The starting design is an 85-residue minibinder that rests its second and third helices, and the loop between them, on a mostly helical surface of the ribosomal processing cysteine protease Prp from Mycoplasmatota.

Target sequence: MITITFYASAIRVSGHAFFAEYNQDIVCAGVSAIVFGGINYFSPEAVKVIKDSQNSTIFFELLEVDSKNLIAIDLIKTQLSVIASVYDQHIKIIDETNRIVIGK

Starting binder sequence: SLEALDELLEAMRAALTEDDEETEKLLSGLQKLVDFVKRAVRESEEEDSEVNLSPEDKERLIYTALGNMIALFVFFLADKARRAQ

Structure prediction before any mutation:
């Protein structure tokens, strides 16, 4: 099970597996491609990335919150929502975009 | 251009002829992706818009969306082929 949490200017992806079983390898590969491909959109100074391999978690947050970067992270959220809708037994999305939990 | 997004989606609709729930979800989701990018670009071109996209930013968004549409399509086809075996 992959858990994806959307914040206003950040995304958390939790759950394994970098080396899942056959039927999970494709779903994990798809999610990983979206996350790492999406992070590459940003300049290095525009995003903070935290990888916690012990808990199989990656978190990234915008350091430069402007309209182009907000649109780009929303594109990533949209892409993650598409793969989650197709593989809804393997991917859960939690929407926290209307909460100010990480913003303060 | 934005036309490339529409053209790619139409090609994917033509290639995905199965009438099942997973195929419908993918095509619906890809349509939402295309609509999102079109909205973002159109809003950035409006007068007094707070959305500020340079021509380079617009190209990056479009190319990223095209690439991720292809990635989703390829992963979906690979998964369908795996299940059919």
């Amino acid at each position: 099970m992959i858990t994806i949490t959307f914040y206003a200017s950040a995304i958390r992806v939790s759950g394994h597996a970098f080396f899942a079983e056959y039927n999970q390898d494709i779903v994990c590969a798809g999610v990983s491609a979206i996350v790492f491909g999406g992070i590459n959109y940003f300049s290095p100074e525009a995003v903070k990335v935290i990888k916690d391999s012990q808990n199989s978690t990656i978190f990234f947050e915008l350091l430069e919150v402007d309209s182009k970067n907000l649109i780009a992270i929303d594109l990533i959220k949209t892409q993650l929502s598409v793969i989650a809708s197709v593989y809804d037994q393997h991917i859960k999305i939690i929407d926290e975009t209307n909460r100010i939990v990480i913003g303060k | 251009s934005l036309e490339a997004l529409d053209e790619l989606l139409e090609a994917m609709r033509a290639a995905l002829t199965e009438d099942d729930e997973e195929t419908e979800k993918l095509l619906s989701g890809l349509q939402k992706l295309v609509d999102f990018v079109k909205r973002a670009v159109r809003e950035s071109e409006e007068e007094d818009s707070e959305v500020n996209l340079s021509p380079e930013d617009k190209e990056r968004l479009i190319y990223t969306a095209l690439g991720n549409m292809i990635a989703l399509f390829v992963f979906f086809l690979a998964d369908k082929a795996r299940r059919a075996q």

Binder helix 2 runs along the target from I71 to D88, and the loop meets target S67, K68 and I71. Helix 3 extends from target Y41 and K68, past L75 and Q79, to I26 and Y87. All structures, and every mutation's effect on binding, are computed rather than measured. Each step mutates the reference, the best design so far.

The first step, S44A/P55D, is predicted to be neutral. Binder positions 44, in helix 2, and 55, in helix 3, make no persistent contact with the target before or after mutation, which probably explains their tolerance. The starting design remains the reference.

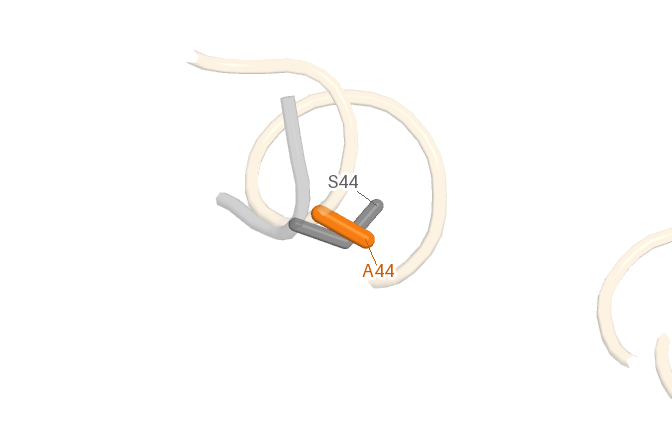
S44A, with no target residue near enough to draw; close-ups show the old side chain in gray, the new one in orange and any target residues in blue. These views use one predicted model apiece and draw its polar contacts as dashes; the text follows the consensus of the predictions, so the two can differ.

L33T/T64L scores above the starting design and becomes the reference. In helix 2, L33 lies against target L75, T78 and Q79, whereas the smaller threonine retains only Q79. In helix 3, leucine at 64 keeps target L75 and adds Y41. Binder V37 also gains target L75, and binder R82 gains target I26. Better hydrophobic coverage at 64 is a plausible cause, although neither mutation is tested alone.

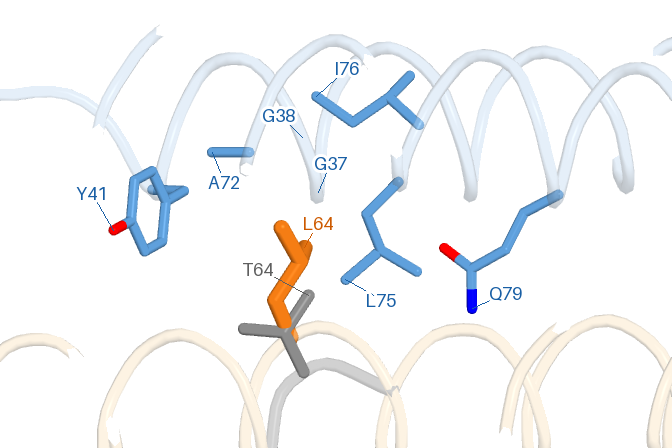
T64L among target residues including Y41, A72, L75 and I76.

M69R brings a large predicted loss and is discarded. The helix 3 methionine only grazes target Q79, and arginine finds no lasting partner. Binder T33 loses target Q79, and binder R82 loses target I26. A charge here may disturb the binder's own packing, but the slight original contact does not explain so large an effect.

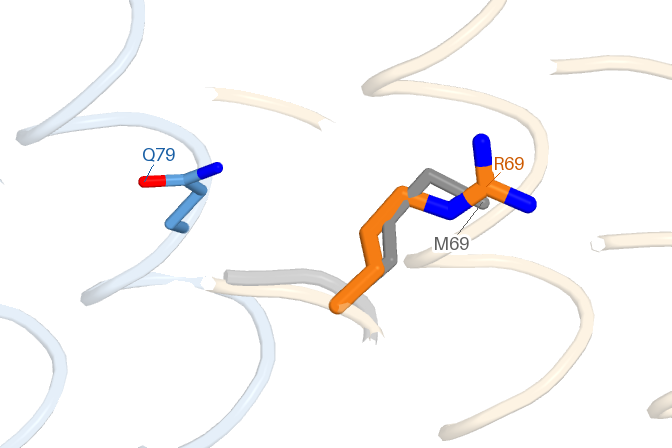
M69R beside target Q79.

A78Q, further along helix 3, ranks level with the reference and is not kept. Glutamine rests against target I26, which alanine scarcely reaches, but the closer contact yields no evident advantage.

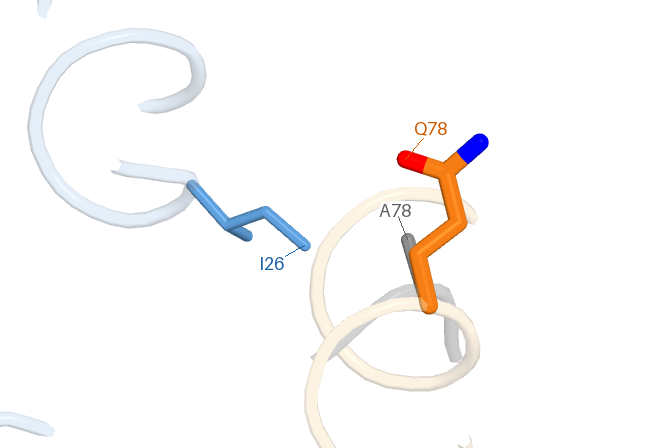
A78Q beside target I26.

With E22I/K25M in helix 2, predicted binding is weaker. Position 22 only brushes target V86 in either form. Binder K25 lies against target V86, hydrogen-bonds to the S85 backbone and forms a salt bridge with D88, whereas methionine merely touches S85. Losing the charged amine may contribute, though its effect cannot be separated from that of E22I.

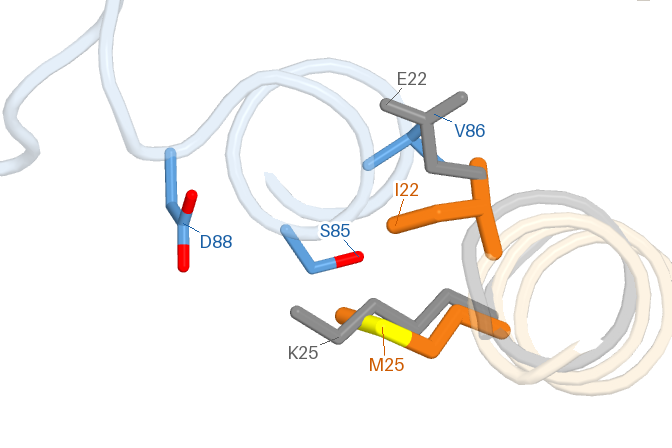
K25M and E22I with target S85, V86 and D88.

F75T leaves the ranking essentially unchanged, so the reference keeps phenylalanine. The ring, on helix 3, covers target I26, A29, G30 and A33, while threonine reaches only I26 and G30. Binder A78 gains target I26, as binder D79 loses both that contact and its hydrogen bond to target Y87. The aromatic ring appears dispensable here.

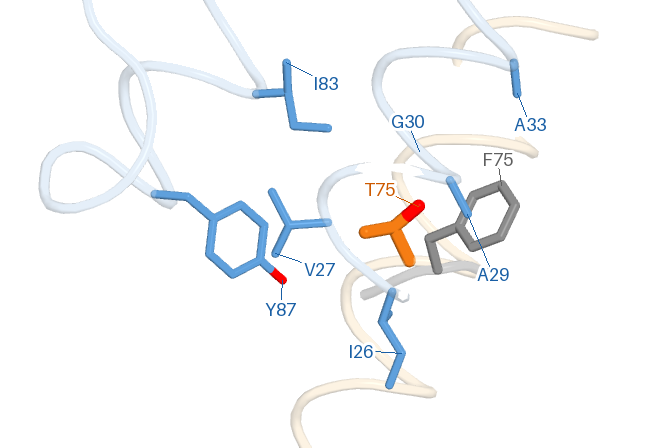
F75T facing target residues including I26, A29, G30 and A33.

L64P is predicted to be deleterious. Proline gives up the leucine's contacts with target Y41 and L75 and only skims Q79. Binder L61 also loses target L75, and binder T33 loses target Q79. Proline is short and lacks a backbone amide hydrogen, so it probably both uncovers the hydrophobic patch and strains helix 3.

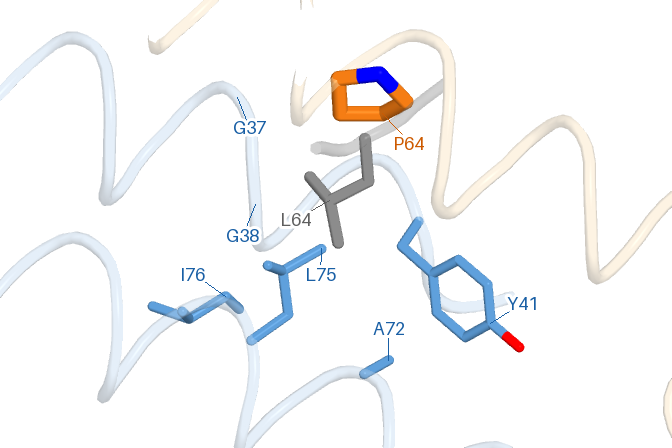
L64P with target residues including Y41, A72, L75 and I76.

The helix 3 pair D57I/A65F scores far below the reference. Isoleucine at 57 still meets target K68 but cannot complement its charge. Phenylalanine at 65 keeps the alanine's contact with target L75, but the backbone hydrogen bond to target Q79 disappears. Among other shifts, binder L61 trades target L75 for Y41. Crowding by the ring, loss of the acid, or both could be responsible.

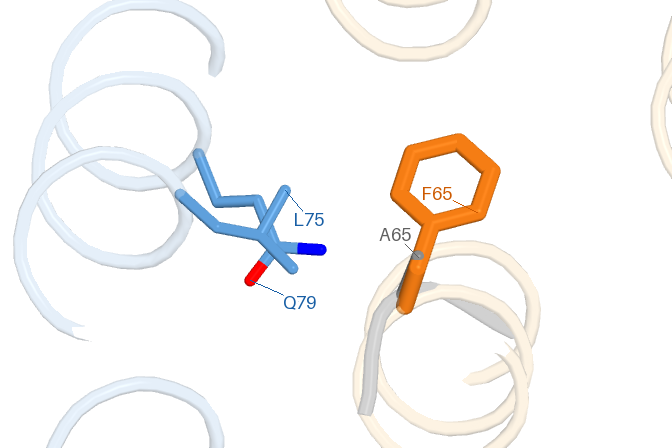
A65F beside target L75 and Q79.

R60I/F76V, also in helix 3, ranks far worse. Isoleucine stays against target Y41 but cannot reproduce the arginine's hydrogen bond to that residue's backbone. Valine at 76 meets target Y87 in place of V86, and binder L26 loses target V86 as well. With widely separated parts of the interface changing together, neither mutation can be singled out.

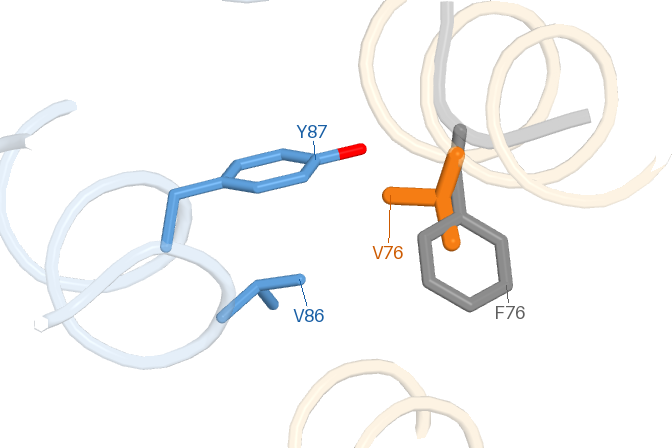
F76V with target V86 and Y87.

For F36W/R60V, predicted binding is much weaker. In helix 2, tryptophan contacts target I71, D74 and L75 just as phenylalanine does. Valine at 60 touches target Y41 without the hydrogen bond, and binder R82 loses target I26. Both this step and the preceding one remove R60, which suggests that its bond to the target backbone matters, although the bulk of tryptophan may also carry a cost.

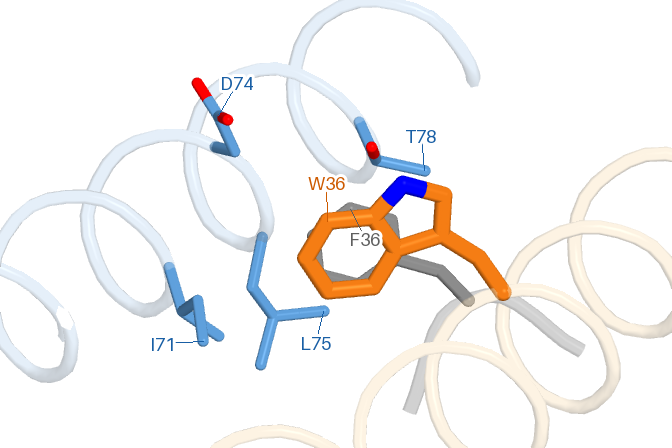
F36W against target I71, D74, L75 and T78.

L64W/R82Q gives a predicted loss. Tryptophan retains target Y41 and L75 and spreads onto G38, A72 and I76, but binder L61 loses target A72 and binder A65 loses target L75. Near the end of helix 3, glutamine hardly reaches target I26, where arginine contacts both N23 and I26. The large ring may gain its contacts at its neighbours' expense, though the shorter residue at 82 could also account for the result.

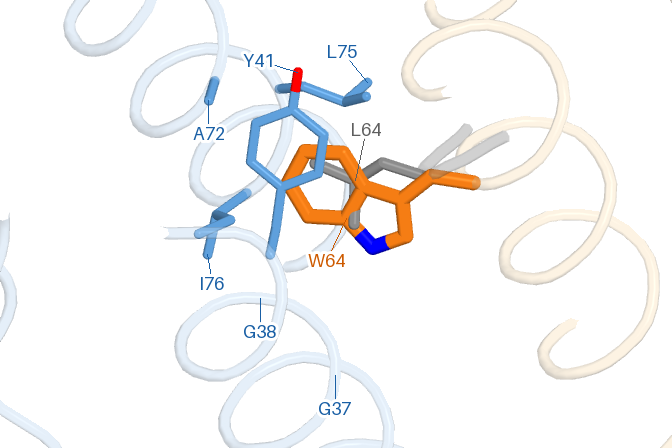
L64W among target G37, G38, Y41, A72, L75 and I76.

K25Q/F76I scores below the reference. Glutamine preserves the hydrogen bond to target S85 and the contact with V86, but not the salt bridge to D88. Isoleucine at 76 keeps target V86 and adds Y87. Several contacts appear elsewhere, while binder L26 loses target V86. These mixed changes point to no single cause.

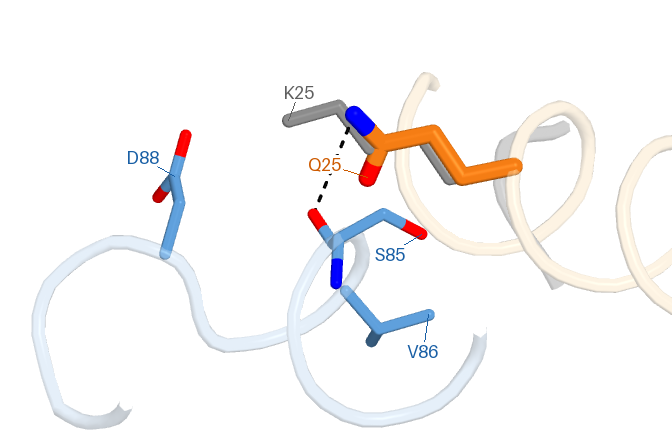
K25Q with target S85, V86 and D88.

N68G is predicted to be beneficial and is carried forward. The helix 3 asparagine lies against target I34 and Q79 and hydrogen-bonds to the latter, whereas glycine makes only a glancing contact with Q79. The backbone of binder L64 now hydrogen-bonds to target Q79, and binder L72 reaches target I34, although binder T33 loosens from Q79. Glycine usually destabilizes a helix, but removing this side chain may let the helix settle more closely, with nearby residues taking over its partners.

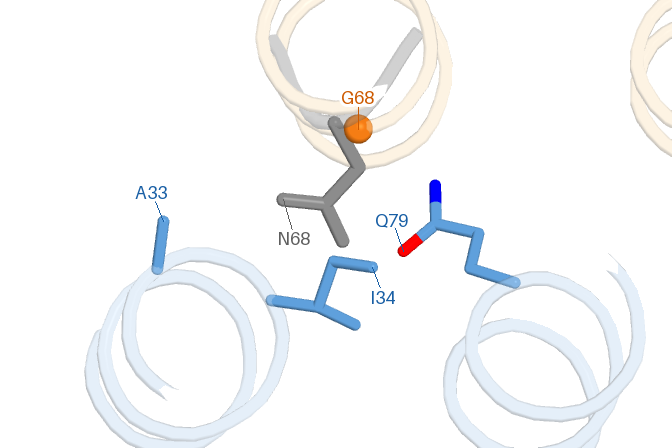
N68G with target A33, I34 and Q79.

T33I/F75T ranks better than the new reference and replaces it. Threonine at 33 has only marginal contacts, whereas isoleucine sits against target Q79 and V82, a nonpolar partner that suits it. Threonine at 75 keeps target I26 and G30, gives up A29 and A33, and adds Y87. Binder L64 gains target I76, while binder D79 loses its hydrogen bond to target Y87. The earlier neutrality of F75T points toward T33I as the source of the gain, but that comparison predates N68G.

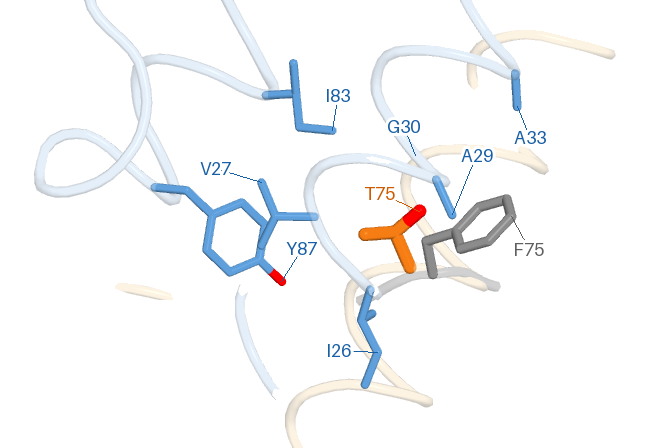
F75T with target residues including I26, G30 and Y87.

E22V/F76A produces no clear predicted change, and the reference stands. Position 22 remains at the fringe of target V86. Alanine at 76 gives up the ring's contact with target V86 and only brushes Y87. The ring thus seems unnecessary in this background, which cautions against blaming its removal alone for the earlier losses.

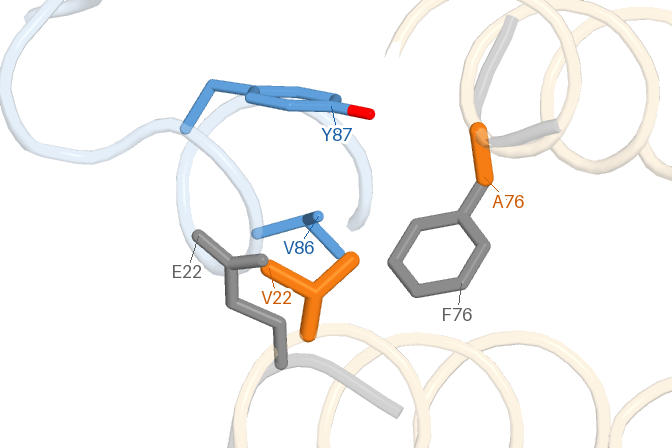
F76A and E22V near target V86 and Y87.

K32G/F36L, in helix 2, scores about the same as the reference and is not adopted. Glycine removes only a faint contact with target T78. Leucine keeps target D74 and L75 and exchanges I71 for T78. Binder A40 picks up target I71 as binder V51 releases it, so local repacking may accommodate the smaller hydrophobic residue.

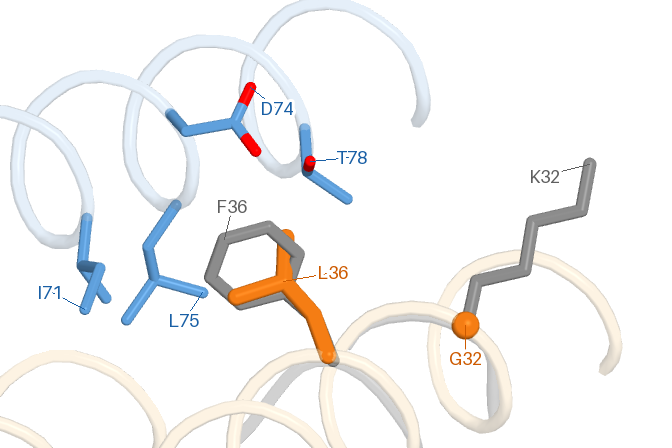
F36L and K32G with target I71, D74, L75 and T78.

K25Q/E50F is predicted to be neutral and is set aside. Glutamine again keeps target S85 and V86 while losing the salt bridge to D88, and loop position 50 scarcely meets target S67 as either residue. Unless E50F compensates in some unseen way, the salt bridge is not essential to this reference.

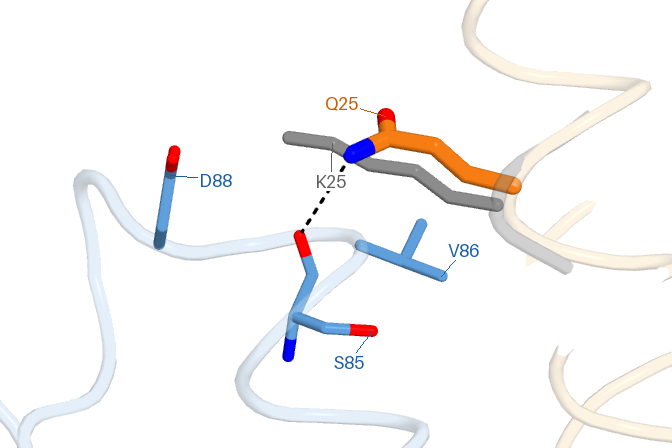
K25Q beside target S85, V86 and D88.

With E22R/R82K, predicted binding is about as strong as before, and the reference is retained. Arginine at 22 replaces a faint contact with target V86 by lying against Y87 and hydrogen-bonding to it. Lysine at 82 keeps target I26 and adds a hydrogen bond to the Q24 backbone. These bonds lie at the edge of the interface, where competition from water may cancel their benefit.

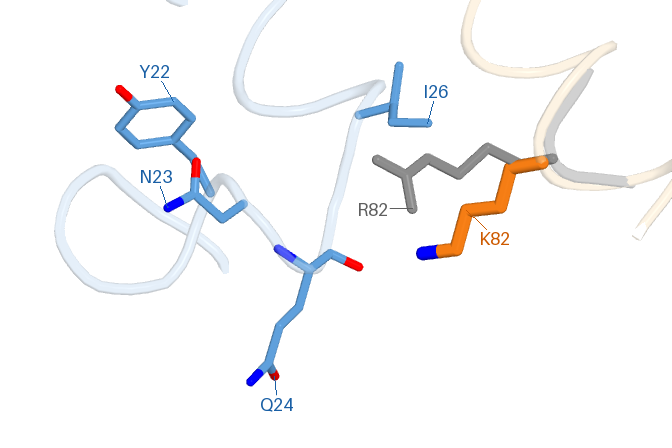
R82K with target Y22, N23, Q24 and I26.

The best design overall carries L33I/T64L/N68G/F75T relative to the start. It ranks far better than the starting design, and its interface is predicted with confidence.

Final binder sequence: SLEALDELLEAMRAALTEDDEETEKLLSGLQKIVDFVKRAVRESEEEDSEVNLSPEDKERLIYLALGGMIALFVTFLADKARRAQ

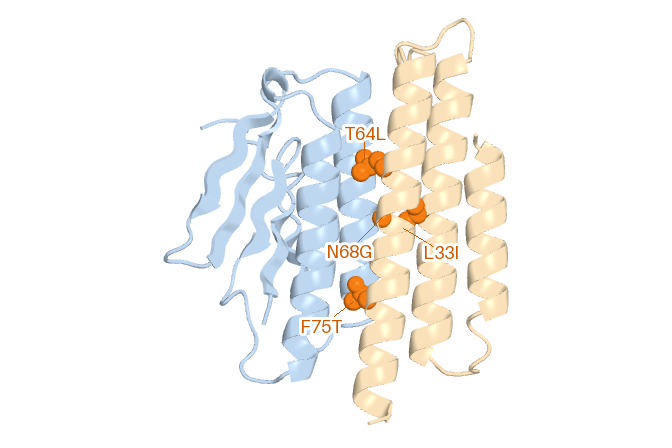
The final complex, with the target in pale blue, the binder in pale orange and side chains that differ from the start as orange spheres.

The predictions favor a binder that covers the target surface around Y41, L75 and V82 with moderately sized hydrophobic side chains. Binder L64 and I33 fill this role, supported by V37, L61, L72 and either phenylalanine or leucine at 36. Opposite target Q79, glycine is preferred to asparagine at binder position 68, the only gain traced to a single mutation. Binder R60, with its hydrogen bond to the target Y41 backbone, appears worth preserving, although the evidence comes from paired mutations.

Toward target I26 and Y87, the requirements look looser. Threonine suffices at binder position 75, and extra contacts from 22, 78 or 82 bring no predicted gain. Binder K25 and F76 remain the cautious choices, since their replacement accompanies losses in one background and is tolerated in a later one. The predictions disfavor arginine at 69 and proline at 64 and, with less certain attribution, large aromatic residues at 64 or 65 and branched hydrophobic residues in place of binder D57 or R60.